Effects of mutation on a minibinder designed against CutA

The target was the bacterial divalent-cation tolerance protein CutA.

Target sequence: MLQVLTTTAQLEDAQRIAERLVADRLAACVQIEAPIRSLYRWDNQVQDDTEYRLTAKTTRDRFPTLCACLEEIHPYDVPEIIATLVIAGSPAYLQWVAEQVSE

Starting binder sequence: SERLRRIEAAIRIYSIARRMLKMGSYTMSKLERLLSYLDEFVGDDPEAQRLQAEAYEGFSDFKEGKIDEEAFLRVVERLLAKYEEMRRRANQ

Modelled complex:
């Protein structure tokens, strides 16, 4: 099982992305967090922005297709798309995730 | 089947590329990254490998200005049609 992280500047975009990923069975669920603060260097200056983090619960097999979908619908030219491996979870939950994205 | 799943995934990628080109809603970087996901779906299928090579060559020509956007869109549409034919055969 993978947790896939991406961020958007606007809540509307986060909601639209989450709905599409669940509807297309690319993720079993997508959690949208309260706004976060992102500090990063751009154009040789530190930026300080507000963003919305999405966490998608999915499988390794679905990850490339999920990335392709984000390339189409994500508002950023180079969006953050990173995955963490879930090394353990309750068997019922892990099975539910796999079932939701297998169709 | 696993082959059918790979074919359907590739169809999705080419369909997204077609929409990006028709709508003009892309950058070269975004289109390149999208097409690179084909690596995950060609496997050992010689037909899929040949079609991916055509896609990469067409994209390279487009990126270098050897063909225009409309010409590359026709390449993508041709490749999508070939994949649809592959899907039909795989269902028989």
């Amino acid at each position: 099982m993978l947790q896939v992280l991406t961020t958007t500047a606007q809540l509307e975009d986060a909601q639209r992305i989450a709905e599409r990923l669940v509807a297309d069975r690319l993720a079993a669920c997508v959690q949208i967090e309260a706004p976060i603060r992102s500090l990063y260097r751009w154009d040789n200056q530190v930026q300080d922005d507000t963003e919305y983090r999405l966490t998608a619960k999915t499988t390794r097999d679905r990850f490339p297709t999920l990335c392709a979908c984000l390339e189409e619908i994500h508002p950023y030219d180079v969006p953050e798309i990173i995955a963490t491996l879930v090394i353990a979870g309750s068997p019922a939950y892990l099975q539910w995730v796999a079932e939701q994205v297998s169709e | 089947s696993e082959r059918l799943r790979r074919i359907e995934a590739a169809i999705r990628i080419y369909s997204i590329a077609r929409r990006m080109l028709k709508m003009g809603s892309y950058t070269m970087s975004k289109l390149e990254r999208l097409l690179s996901y084909l690596d995950e779906f060609v496997g050992d299928d010689p037909e899929a490998q040949r079609l991916q090579a055509e896609a990469y060559e067409g994209f390279s020509d487009f990126k270098e200005g050897k063909i225009d956007e409309e010409a590359f869109l026709r390449v993508v549409e041709r490749l999508l049609a070939k994949y649809e034919e592959m899907r039909r055969r795989a269902n028989q």

All structures and binding effects described here were computed rather than measured.

1. The first design carried I16N/R33E. In the starting binder, which served as the reference, I16 on helix 1 lay against target A68 and E72. R33 on helix 2 touched target V78, formed a salt bridge with E71 and hydrogen-bonded to the D77 backbone. All told, the variant was predicted to bind far more weakly. No reliable complex emerged. Lost hydrophobic packing and a new negative charge facing target E71 may both have contributed, but their effects could not be separated.

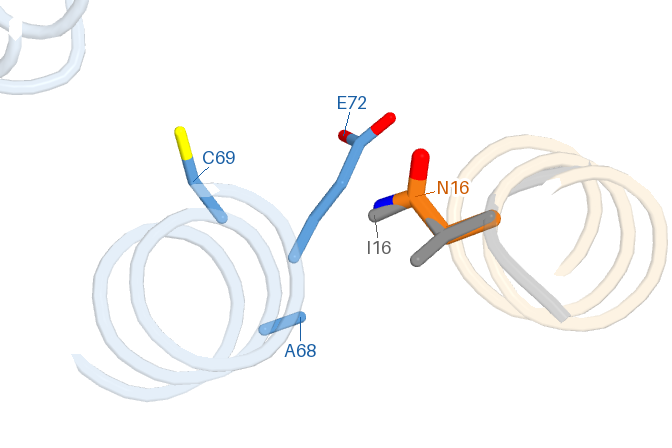
I16N overlaid on the reference pose near target A68, C69 and E72, with the old side chain in gray, the new one in orange and target residues in blue. These views use one predicted model apiece and draw its polar contacts as dashes; some don't hold up in repeat predictions, and the text doesn't count them.

2. A55V altered a helix 3 residue that had no lasting contact with the target. With A55V installed, the design was computed to be a roughly equivalent binder, and the reference stood. Valine likewise made no persistent contact, suggesting that this position lay outside the interface.

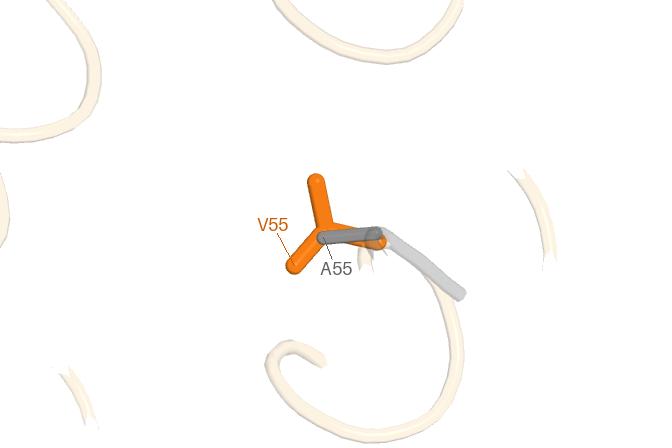
A55V on the binder, with no target residue near enough to be drawn.

3. M23R/E40M replaced M23 on helix 1, which had no regular target partner, and E40 on helix 2, which rested on target P64. Predicted affinity went up, and this design became the reference. R23 formed a salt bridge with target E72, while M40 stayed against P64. Binder I13 gained contact with target A68 and binder Y37 a hydrogen bond to target E71, although binder M20 lost its E71 contact. An added charge pair and a nonpolar neighbor for the proline were both plausible benefits, but neither mutation was tested alone.

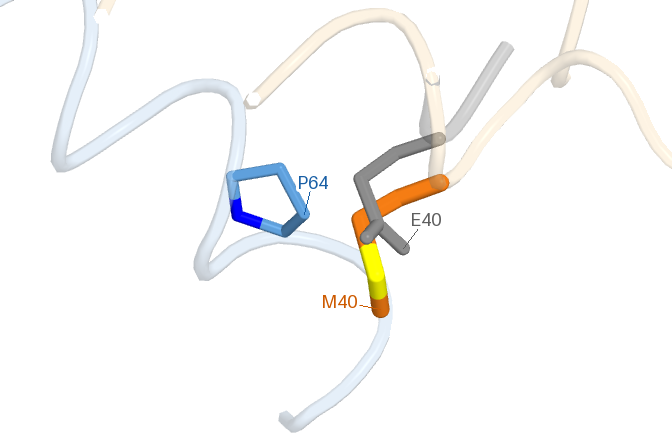
E40M on the binder beside target P64.

4. A9Q lengthened a helix 1 residue that had only grazed target T65. The change seemed to help predicted binding and was carried into the reference. Q9 hydrogen-bonded to target T65 and lay against R62, probably because glutamine had the reach and polar tip that alanine lacked. Binder I13, I16 and L34 also gained packing, although binder T27 and K30 lost hydrogen bonds to target D77 and Y76, respectively.

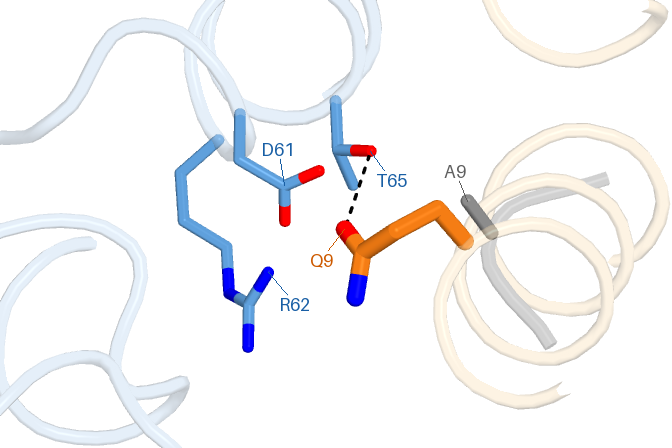
A9Q with target D61, R62 and T65.

5. Y37R exchanged a helix 2 tyrosine that lay across target P64, C67, A68 and E71 and hydrogen-bonded to the last of these. Overall, the variant was expected to bind much more weakly and was not retained. It could not be placed on the target with confidence. Arginine could in principle pair with the glutamate, but its flexible, charged chain presumably fitted this largely nonpolar patch less well than tyrosine.

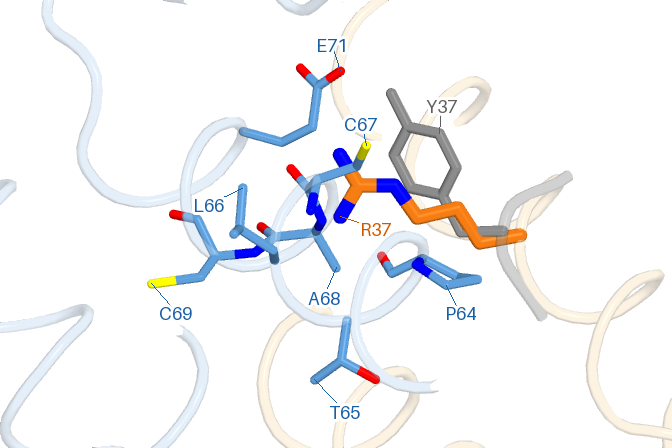
Y37R overlaid on the reference pose, with target residues including P64, C67, A68 and E71.

6. K30A shortened a helix 2 lysine that hydrogen-bonded to the backbone of target E71 and touched D77. With alanine installed, the design was modelled as a far inferior binder, leaving the reference unchanged. No dependable binding arrangement was found. The likely reason was that alanine could neither reach the target backbone nor offer a positive charge to this acidic region.

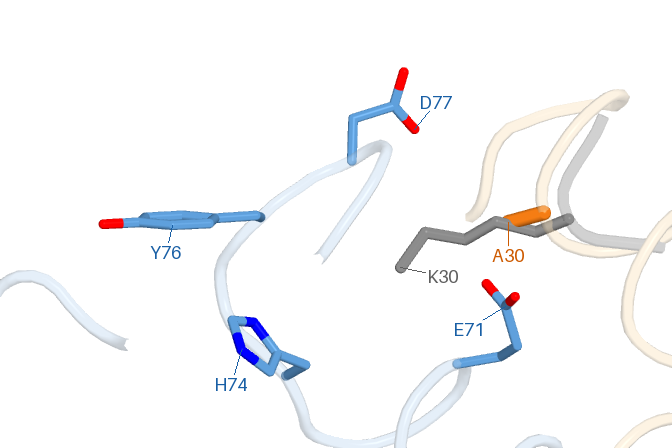
K30A overlaid on the reference pose near target E71, H74, Y76 and D77.

7. Y37F removed only the hydroxyl from the tyrosine that covered target P64, C67 and A68 and bonded to E71. Predicted affinity fell sharply, and tyrosine was kept. F37 still touched target C67 and A68, but lost P64 and all interaction with E71, as did binder L34 with the latter. An aromatic ring alone therefore appeared insufficient, perhaps because the hydrogen bond also held the ring in place.

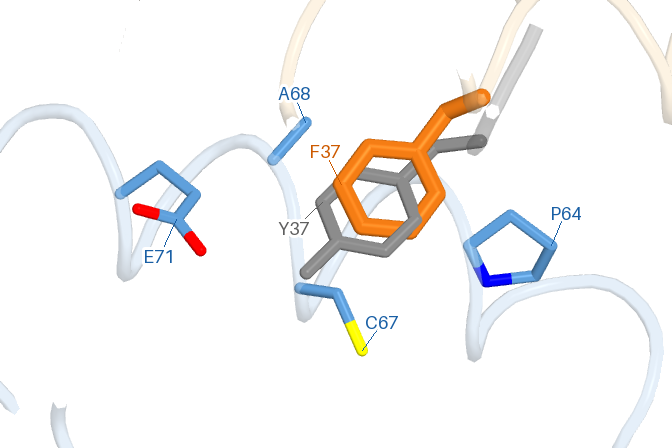
Y37F with target P64, C67, A68 and E71.

8. K30S/R33H altered two basic residues on helix 2. K30 had bonded to the backbone of target E71 and touched D77, while R33 had paired with the E71 side chain and bonded to the D77 backbone. The change seemed to hurt predicted binding severely and was discarded. The resulting complex was too uncertain to interpret. Shorter, largely uncharged side chains probably could not sustain these links, although the share of each mutation was unknown.

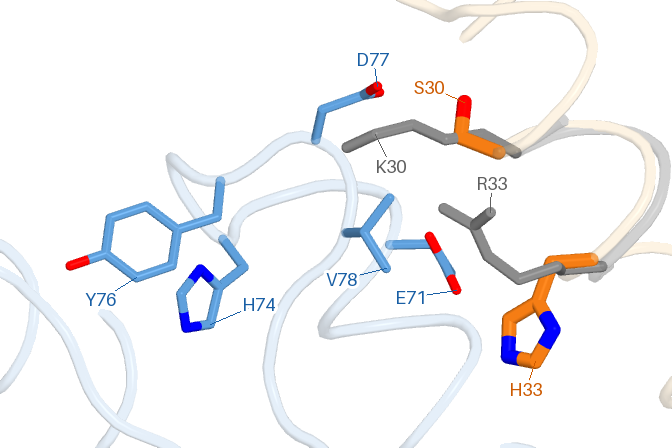
K30S/R33H overlaid on the reference pose near target E71, H74, Y76, D77 and V78.

9. L34F enlarged a helix 2 leucine seated against target A68 and E71. On balance, the variant was computed to bind far more weakly, so leucine remained. F34 touched the same residues, while binder Y37 lost target P64 and binder Q9 shifted from target R62 to D61. The bulkier ring may have disturbed the seating of the helices, but the contacts did not clearly explain so large a loss.

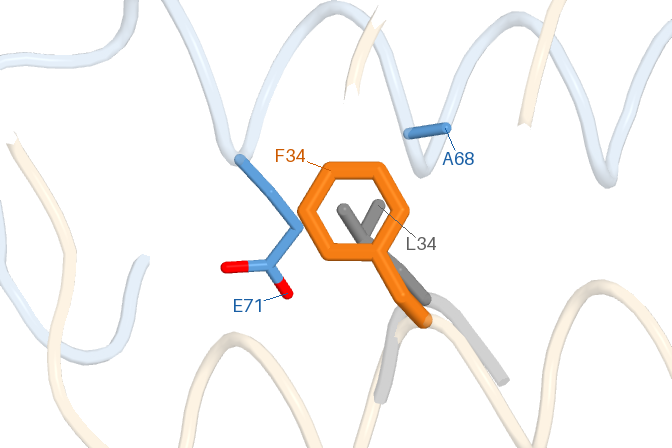
L34F with target A68 and E71.

10. R33L put a hydrophobic residue in place of the arginine that linked target E71 and the D77 backbone. With R33L installed, the design was predicted to be a much poorer binder and was set aside. It yielded no trustworthy complex. A leucine side chain can form neither a salt bridge nor a hydrogen bond, which suggested that this position depended on the polar end of arginine.

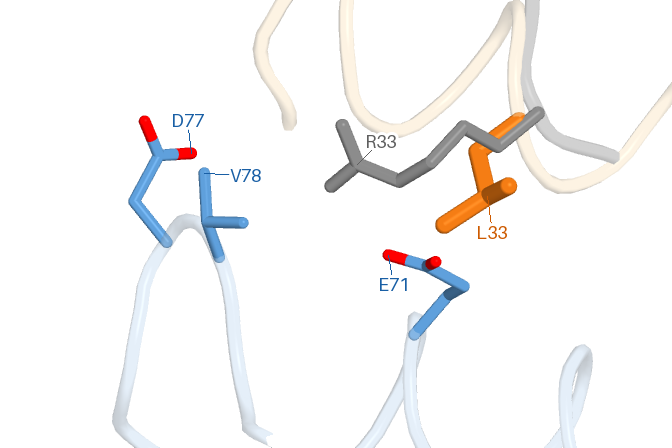
R33L overlaid on the reference pose near target E71, D77 and V78.

11. I16S introduced a small polar residue on helix 1, where isoleucine had nestled against target A68, C69 and E72. Predicted affinity went down, and the reference was retained. S16 touched and hydrogen-bonded to target E72 but no longer reached A68 or C69. The new bond apparently did not compensate for the lost nonpolar packing.

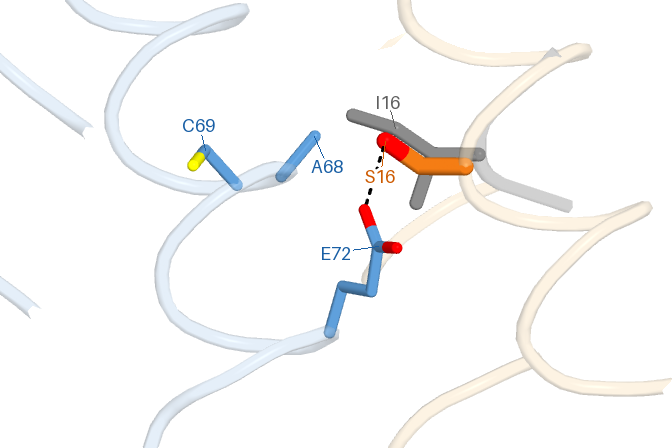
I16S with target A68, C69 and E72.

12. R19K exchanged a helix 1 arginine that formed a salt bridge with target E72 and sat near the like charge of target R20. In the predictions, the change appeared to hurt considerably, and it was not adopted. K19 kept the salt bridge, leaned on target E72 and remained close to R20. The broader hydrogen-bonding group of arginine may have mattered, but the contacts offered no clear explanation.

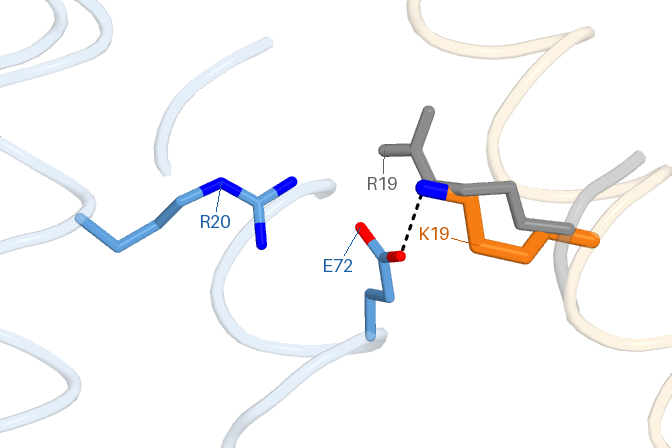
R19K with target R20 and E72.

13. F41I replaced a helix 2 phenylalanine that rested on target P64. All told, the variant was predicted to bind more strongly, and it became the reference. I41 preserved the proline contact, while binder M40 gained target F63 and binder T27 recovered its hydrogen bond to target D77. The smaller hydrophobic side chain may have let helix 2 settle more favorably.

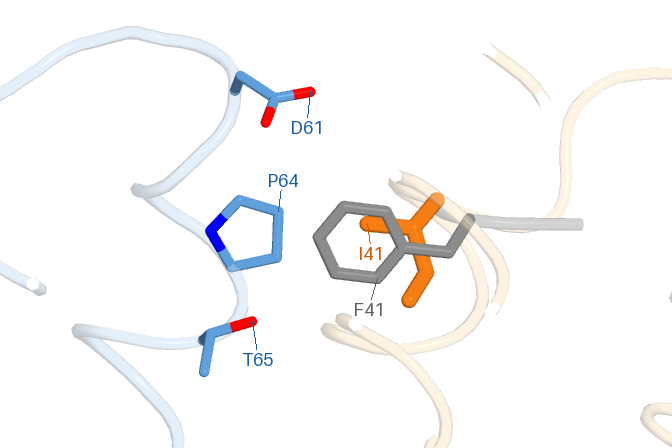
F41I with target D61, P64 and T65.

14. I16R placed a long, charged side chain where isoleucine had met target A68, C69 and E72. With this mutation installed, the design was expected to be a greatly inferior binder, and isoleucine was kept. R16 maintained those contacts and added salt bridges to target D24 and E72. However, binder Q9 lost its contact with target R62 and its hydrogen bond to T65, and binder I13 lost target P64. Accommodating a bulky, charged residue probably cost more than the salt bridges returned.

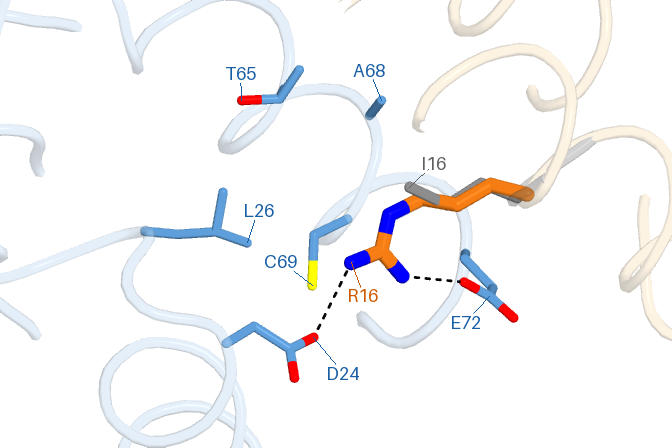
I16R with target D24, L26, T65, A68, C69 and E72.

15. R19T/R33Y replaced the helix 1 arginine paired with target E72 and the helix 2 arginine engaged with target E71 and D77. Predicted affinity dropped steeply, and the reference stood. No convincing placement on the target was obtained. Removing positive partners from both glutamates was a likely cause, though this design could not apportion the loss.

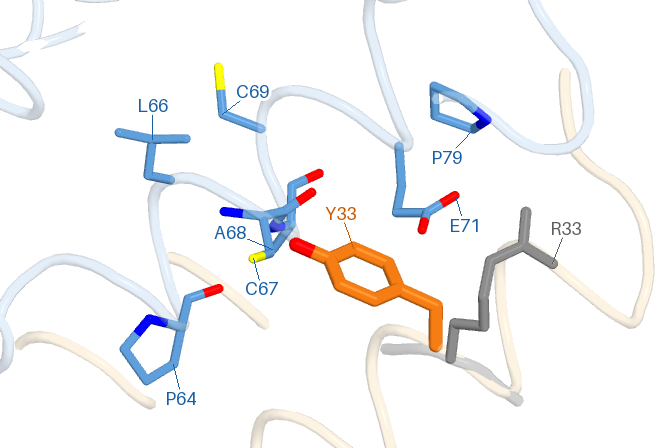
R33Y overlaid on the reference pose, with target residues including C67, A68, E71 and P79.

16. R33N substituted a short, neutral amide for the arginine that paired with target E71 and bonded to the D77 backbone. The change seemed to hurt modelled binding badly and was not carried forward. N33 still touched target E71 but made neither polar link, and binder Q9 lost its hydrogen bond to target T65. Together with R33L, this suggested that the position needed the reach and charge of arginine.

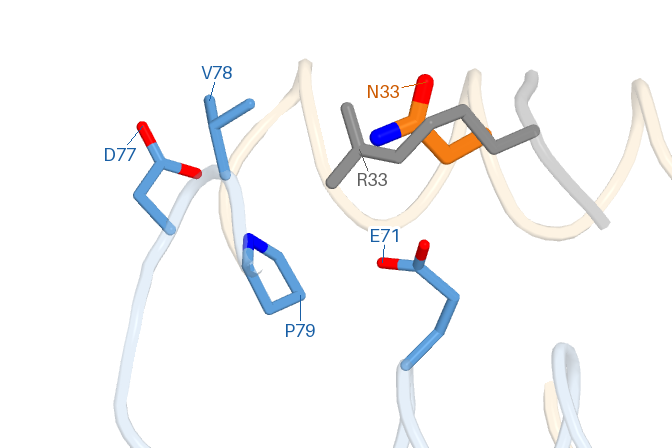
R33N with target E71, D77, V78 and P79.

The best design overall was design 13, which carried A9Q/M23R/E40M/F41I. It was predicted to bind far better than the starting binder, and its interface was modelled with confidence.

Final binder sequence: SERLRRIEQAIRIYSIARRMLKRGSYTMSKLERLLSYLDMIVGDDPEAQRLQAEAYEGFSDFKEGKIDEEAFLRVVERLLAKYEEMRRRANQ

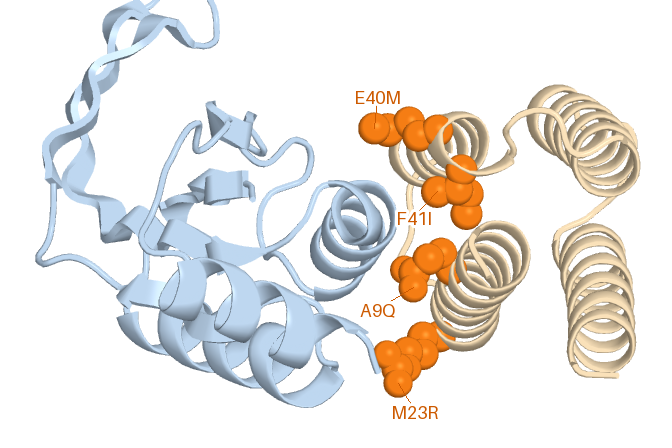
The final complex, with the target in pale blue, the binder in pale orange and side chains that differ from the start as orange spheres.

The predictions favored a binder whose first two helices covered the target surface around P64 and A68 with nonpolar side chains and met target E71, E72 and D77 with basic ones. On binder helix 2, they preferred lysine at 30 and arginine at 33, which reached both target E71 and nearby backbone, and tyrosine at 37, with its ring and hydroxyl. Aliphatic residues suited the binder's packing positions: isoleucine at 16 and 41, and leucine at 34. On helix 1, glutamine was favored at 9, facing target T65, and arginine at 19, facing target E72. Binder R23 and M40 were supported only as a pair.

The predictions argued against shortening or neutralizing binder K30 and R33, placing polar or charged residues at 16, or putting an aromatic ring at 34. Even the conservative Y37F and R19K were strongly disfavored, and added salt bridges did not ensure a predicted gain when they came in place of a well-fitted hydrophobic side chain.